Student: The target is a bacterial EthD family reductase: MMKVVFLVKRRGDLTVEEYRQYSTDVHAPMVTGLPGLRRYVVNYSLALDESQAPAYDGLVELWFESAEAFQSAMASDAGQAAVADQANFLDTGQTVMLVVDEVSLLG

The starting binder is a nanobody: EVQLVESGGGLVQPGGSLRLSCAASGRTLSNSDVGWYRQAPGKGRELVAGINGLFGLTGYADSVKGRFTISRDNAKNTLYLQMNSLRPEDTAVYYCAFYLTNRLNFFEVDPDYWGQGTLVTVSS

Predicted starting complex, target first:
């Protein structure tokens, strides 16, 4: 299992509500169609302190069968379309990507 | 601390070829966003070619597409730029660049580390 995490920053001309709606209703269906994708979770940031906006608008988690499955998905027509769509709602220069080793310690 | 050392620059005739190398130490190049920039006299630095660390995708400036090829050798921790069909307008100091954080489009942010540069002169 390979897990990829995105810390996302929305495009500067979008409200939080516009970002969430595009992410859920438009972008997510493109991602769910990726070959080898096993789990897909979108976490939307909450402001714990009403005086400060969160530094990032969300955290996206993707689980692929393997590194090979991830590379194949990214090379596919569906993968290319999903990557291209990111510019429609994300600040691609400020959005950070991580490959992580998930360790479950409770649950 | 990351250190980047470029080599392979020199004087070459138009239509010629050169291969630039960038030896990295302190951190591995694998899975990192990396690239080559160049700075012509009197001009700012411009991105020439890059490798996206997570996706492995390469990208090129329009002015060098089809002539330049970026690659890396993870075992040697070395980044390469193969430059073919060189033109006088390719004359510049070429810099290797390294990014600590992977981004969707790393070209939009400044690199964290630069090499010292290697001069390429294309002249008759």

Where do they meet?

Tutor: Numbering each chain sequentially, the binder's CDR3 loop follows the target's loop and strand from Asp91 to Met97. CDR2 covers a hydrophobic patch formed by target Phe70, Met74, Met97 and Val99. All structures, gains, losses and neutral effects here are computed, not measured.

Student: Binder Leu104 touches target Phe6, Gln86, Thr92, Thr95 and Met97. What's L104A likely to do to binding?

Tutor: Likely diminish it. No reliable pose emerges, perhaps because this design needs leucine's packing to settle.

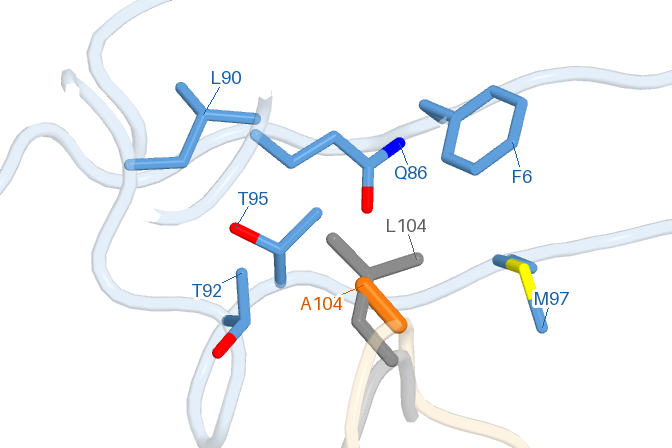
L104A beside target Phe6, Thr92 and Met97, with the old side chain gray, the new one orange and target residues blue. Dashes in these pictures mark polar contacts in a single prediction; a bond that most other predictions lack is treated as absent in the text.

Student: Binder Asn102 and Asn105 make backbone hydrogen bonds with target Met97 and Thr92, respectively. Will N102V with N105H engage the target more strongly?

Tutor: No, much less strongly, by prediction, and the pose is uncertain. Either mutation might disturb the backbone pairing.

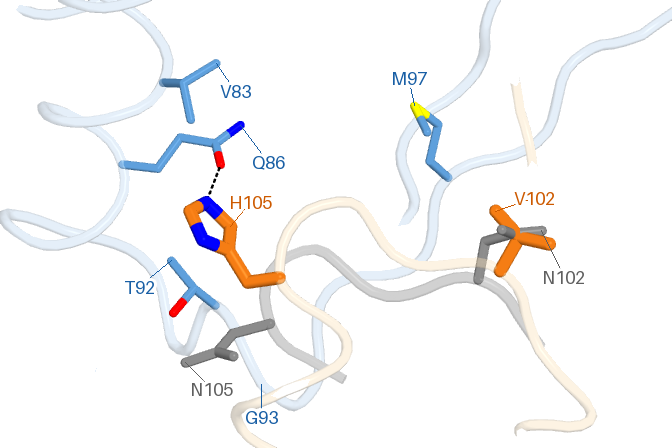
N102V and N105H near target Thr92, Gly93 and Met97.

Student: Binder Phe55 rests on target Phe70, Met74 and Met97, and binder Thr101 on target Val96. With F55Y and T101I, would binding get stronger?

Tutor: Yes, it is predicted to get much stronger, and this becomes the working design. Tyrosine keeps those contacts, adds target Val83 and hydrogen-bonds to target Gln86. Isoleucine offers Val96 a more hydrophobic partner. Either or both could be responsible.

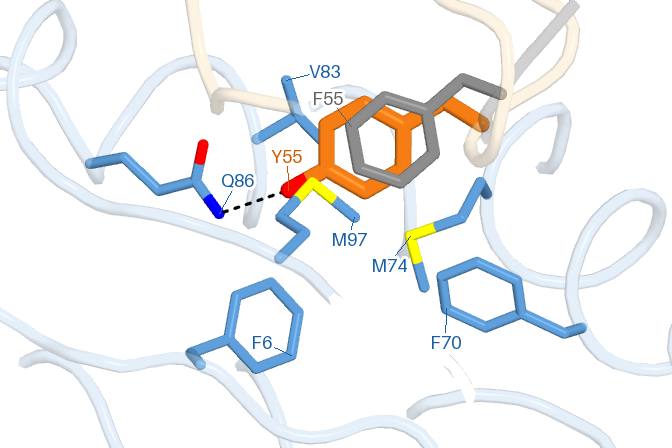
F55Y among target Phe70, Met74, Val83 and Gln86.

Student: Binder Ile101 touches target Val96, while binder Glu108 hydrogen-bonds to target Thr92 and Gly93, near Asp91. What would you expect from I101F with E108L?

Tutor: Probably far weaker binding. Phenylalanine still meets Val96, but leucine only leans on Gly93. Lost hydrogen bonds may outweigh relief from Asp91's like charge, or the ring may fit poorly.

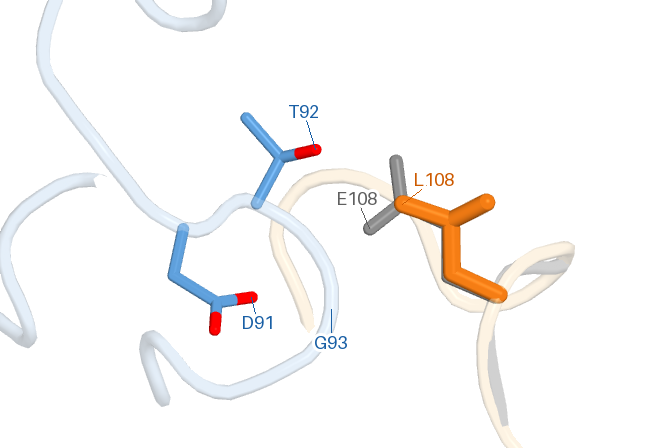
E108L beside target Asp91, Thr92 and Gly93.

Student: Binder Gly53 grazes target Gln71. What's G53L likely to do?

Tutor: Likely diminish binding greatly. Leucine finds no lasting partner, and binder Tyr55 loses target Val83 and Gln86, suggesting that the added bulk displaces CDR2.

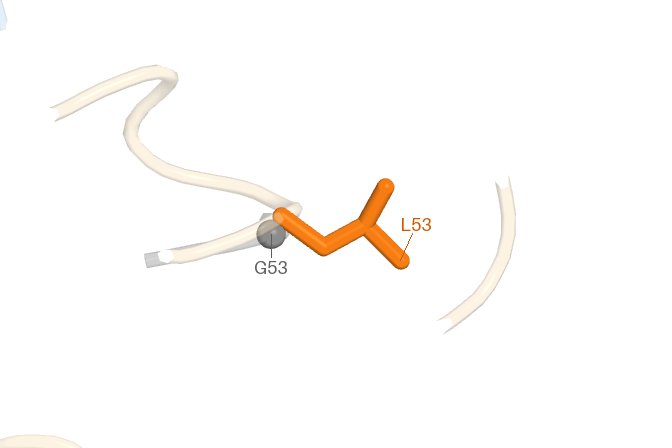
G53L, with no target residue close enough to draw.

Student: Binder Tyr55 sits against target Phe70, Met74 and Val83, and binder Leu104 against target Phe6, Leu90 and Met97. Will Y55E with L104V engage more strongly?

Tutor: No, far less strongly in the model, with no dependable pose. A charge in the hydrophobic patch is a plausible cause, though valine may contribute.

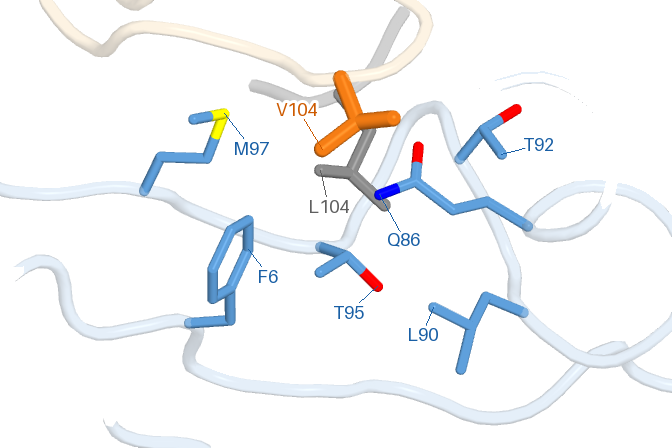
L104V laid onto the earlier design's pose, near target Phe6, Leu90 and Met97.

Student: Back to binder Gly53, beside target Gln71. If the binder carried G53Y, would binding get stronger?

Tutor: No, it is expected to weaken sharply. Tyrosine reaches target Val99, but binder Leu54 shifts from target Gln71, Leu98 and Val99 toward Val4, Phe6 and Phe70. Both bulky replacements seem to distort this loop.

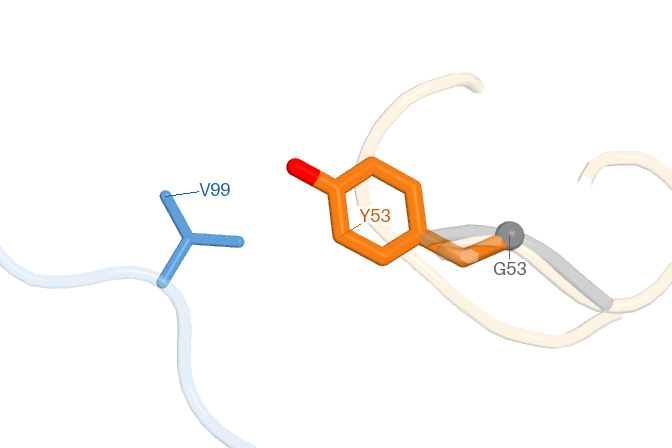
G53Y beside target Val99.

Student: Binder Leu57 touches target Ala75, and binder Arg103 skims target residues Thr92 through Met97. What would you expect from L57I with R103F?

Tutor: Probably much weaker binding. Phenylalanine lies against target Gly93, Gln94 and Val96, while isoleucine loses Ala75. That loss, or a nonpolar ring beside a largely polar loop, could be the cost.

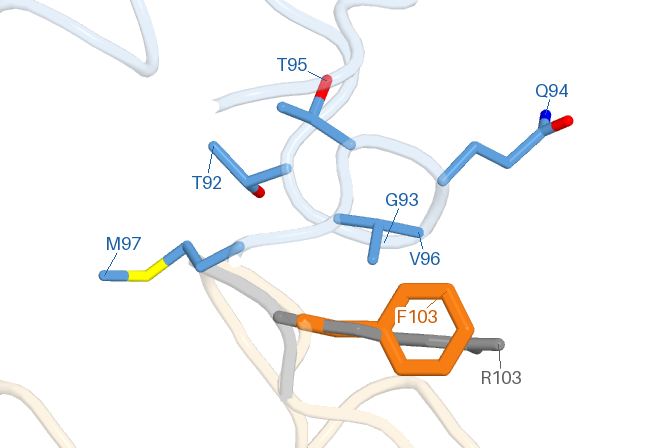
R103F along target Gly93, Gln94 and Val96.

Student: Binder Tyr55 bonds to target Gln86 from the hydrophobic patch, and binder Glu108 to target Thr92 and Gly93. What's Y55L with E108S likely to do?

Tutor: Likely diminish binding. Leucine keeps only target Met74 and Met97, and serine hardly reaches Gly93. Both may be too short.

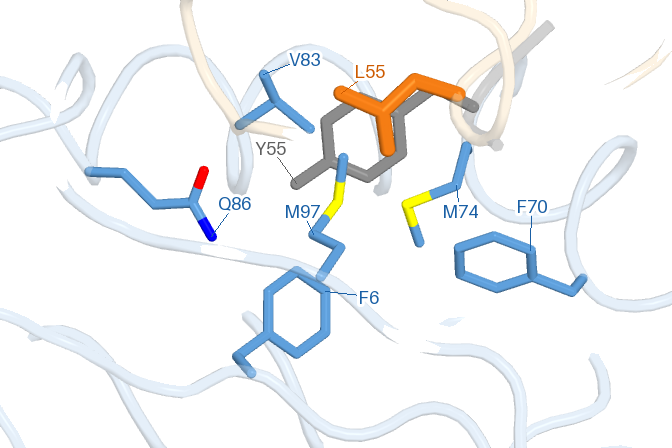
Y55L among target Met74, Gln86 and Met97.

Student: Will Y55N alone, replacing that ring against target Phe70, Met74, Val83 and Met97, engage more strongly?

Tutor: No, less strongly, as computed. Asparagine retains Phe70 and Met74 but loses the rest, including the bond to target Gln86. Polarity without reach seems insufficient.

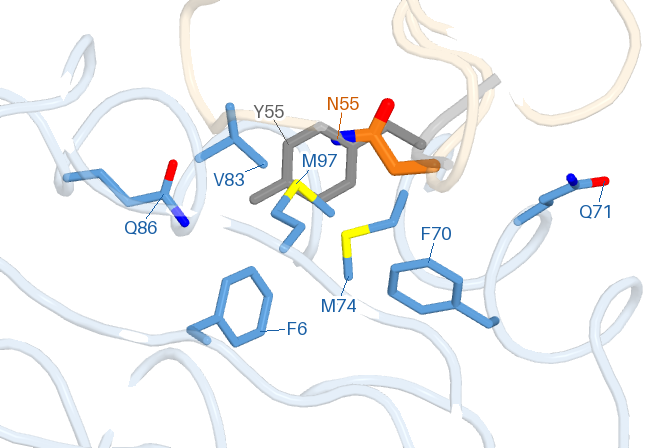
Y55N near target Phe70, Met74 and Gln86.

Student: Binder Arg103 only brushes the target around Gly93. With R103K, would binding get stronger?

Tutor: No, predicted binding weakens. Lysine hydrogen-bonds to Gly93's backbone and touches target Gln94 and Val96, so the contacts don't explain the decline.

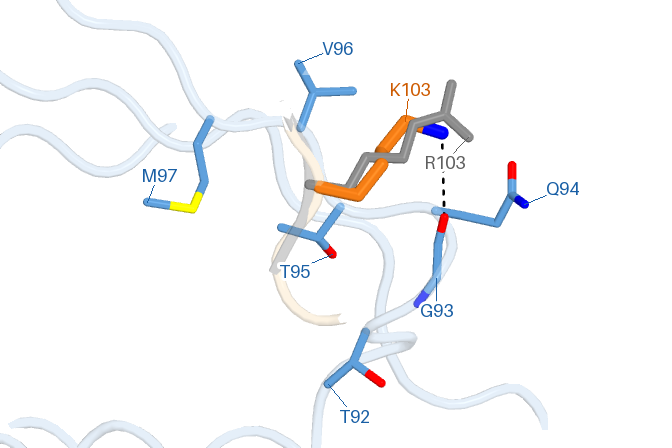
R103K beside target Gly93, Gln94 and Val96.

Student: Binder Asn105 touches target Thr92 and pairs with its backbone. What would you expect N105S to do, if anything?

Tutor: Probably nothing, so the working design keeps asparagine. Serine preserves both interactions and adds a hydrogen bond to Thr92. The backbone may matter most here.

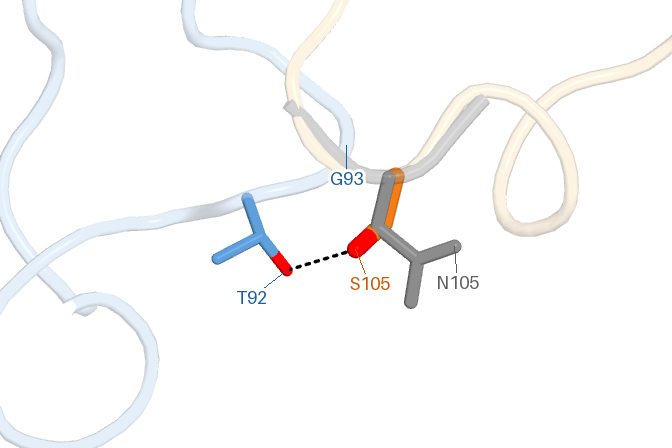
N105S beside target Thr92 and Gly93.

Student: Binder Tyr55 combines hydrophobic packing with its bond to target Gln86. What's Y55W likely to do?

Tutor: Likely diminish binding greatly. Tryptophan keeps the packing and adds target Phe6, but loses that bond, while binder Leu54 and Leu57 lose target Leu98 and Ala75, respectively. The larger ring may unseat its neighbors.

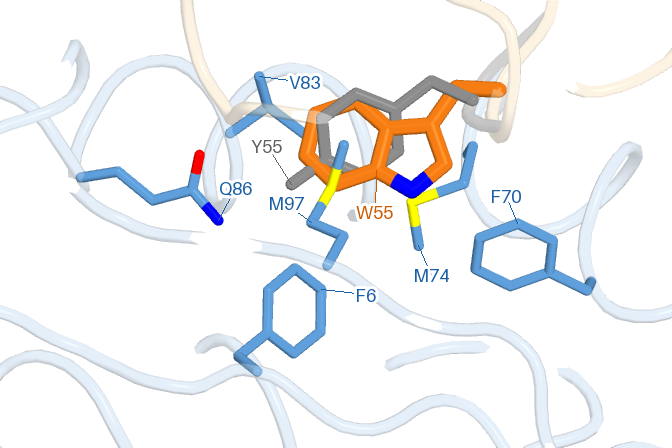
Y55W among target Phe6, Phe70, Met74 and Gln86.

Student: In the working design, Leu104 contacts target Phe6, Gln86, Leu90, Thr92, Thr95 and Met97. Will L104A engage more strongly here?

Tutor: Yes, more strongly, by prediction, and it is carried forward. Alanine touches just Thr92 and Thr95, keeping the backbone bond to Thr95, so contacts don't explain the gain. The same mutation hurts the starting design; perhaps with Tyr55 and Ile101 present, the binder no longer needs leucine's bulk.

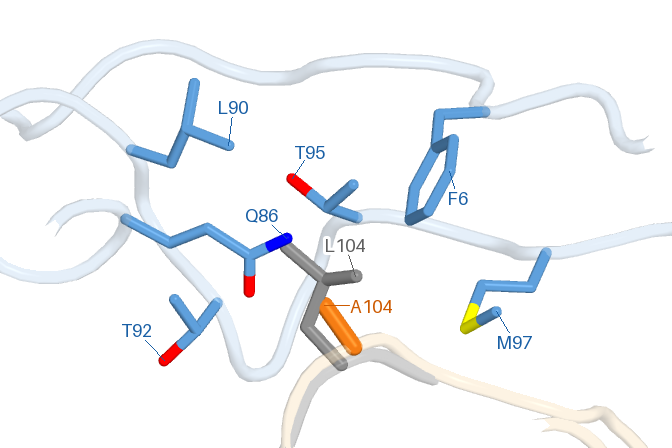
L104A near target Gln86, Thr92 and Thr95.

Student: Binder Leu54 lies against target Met97, Leu98 and Val99, and its backbone bonds to target Gln71. With L54A, would binding get stronger?

Tutor: No, it is expected to weaken. Alanine keeps Gln71 and Met97 but seems too short to cover the rest of that hydrophobic strand.

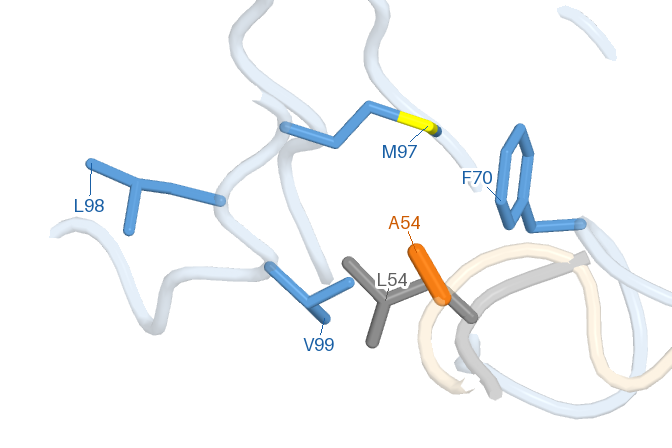
L54A beside target Met97, Leu98 and Val99.

Student: Binder Asn102 touches target Met97 and pairs with its backbone. What would you expect from N102I?

Tutor: Probably far weaker binding. Those contacts survive, but binder Leu54 loses target Gln71, Leu98 and Val99. Isoleucine branches close to the backbone, like the earlier valine here, and may push CDR2 aside.

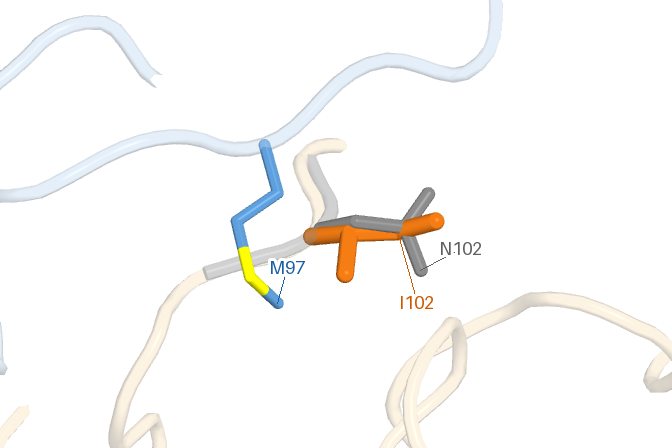
N102I beside target Met97.

Student: And with binder Leu54 covering target Met97 through Val99, what's L54G likely to do?

Tutor: Likely diminish binding. Glycine only grazes target Phe70, Gln71 and Met97. As with alanine, lost hydrophobic coverage is the probable reason.

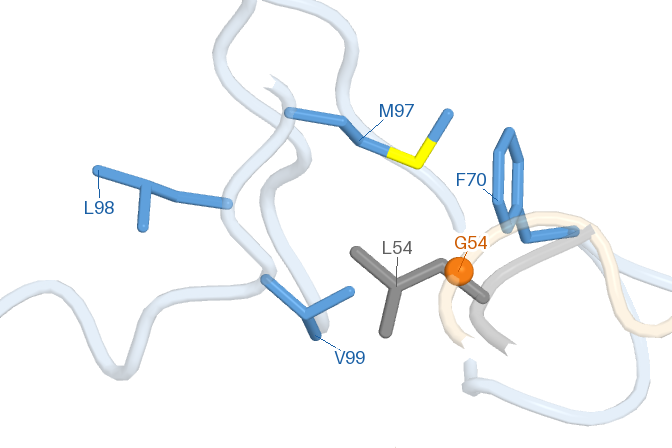
L54G near target Phe70, Met97 and Val99.

Student: Binder Phe106 has no stable target contact. Will F106A let the binder engage more strongly?

Tutor: Yes, more strongly in the model, and the working design takes it on. Alanine has no stable contact either, so the contacts leave this unexplained.

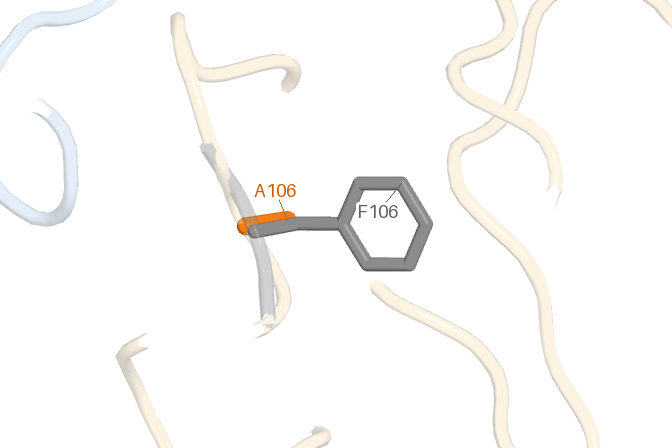
F106A, with no target residue close enough to draw.

Student: Which candidate is best overall?

Tutor: The one carrying F55Y, T101I, L104A and F106A, with a confidently modelled interface and far better predicted binding than the start: EVQLVESGGGLVQPGGSLRLSCAASGRTLSNSDVGWYRQAPGKGRELVAGINGLYGLTGYADSVKGRFTISRDNAKNTLYLQMNSLRPEDTAVYYCAFYLINRANAFEVDPDYWGQGTLVTVSS

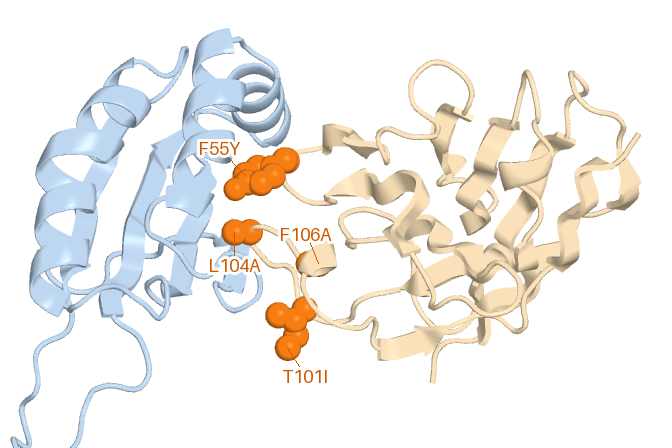
The final complex, with the target pale blue, the binder pale orange and side chains that differ from the start as orange spheres.

Student: So what does this target want from a binder?

Tutor: In CDR2, the predictions favor Gly53, apparently for its small size, Leu54 to cover the target's hydrophobic strand, and Tyr55 to fill the patch around target Phe70 and Met74 while bonding to Gln86. Binder Leu57 adds packing against target Met74 and Ala75.

In CDR3, they favor backbone pairing from binder Asn102, Ala104 and Asn105 to target Met97, Thr95 and Thr92, with serine also tolerated at 105. The favored binder has hydrophobic Ile101 against target Val96, and its long, polar Arg103 and Glu108 bond to the target's loop. Alanine is preferred at 106, and at 104 once Tyr55 and Ile101 are present.

They disfavor bulk at binder position 53, shortening Leu54, isoleucine at 102, lysine at 103, and replacements for Tyr55 that give up its ring or its hydrogen bond. Extra contacts alone are a poor guide, especially when neighboring residues lose theirs.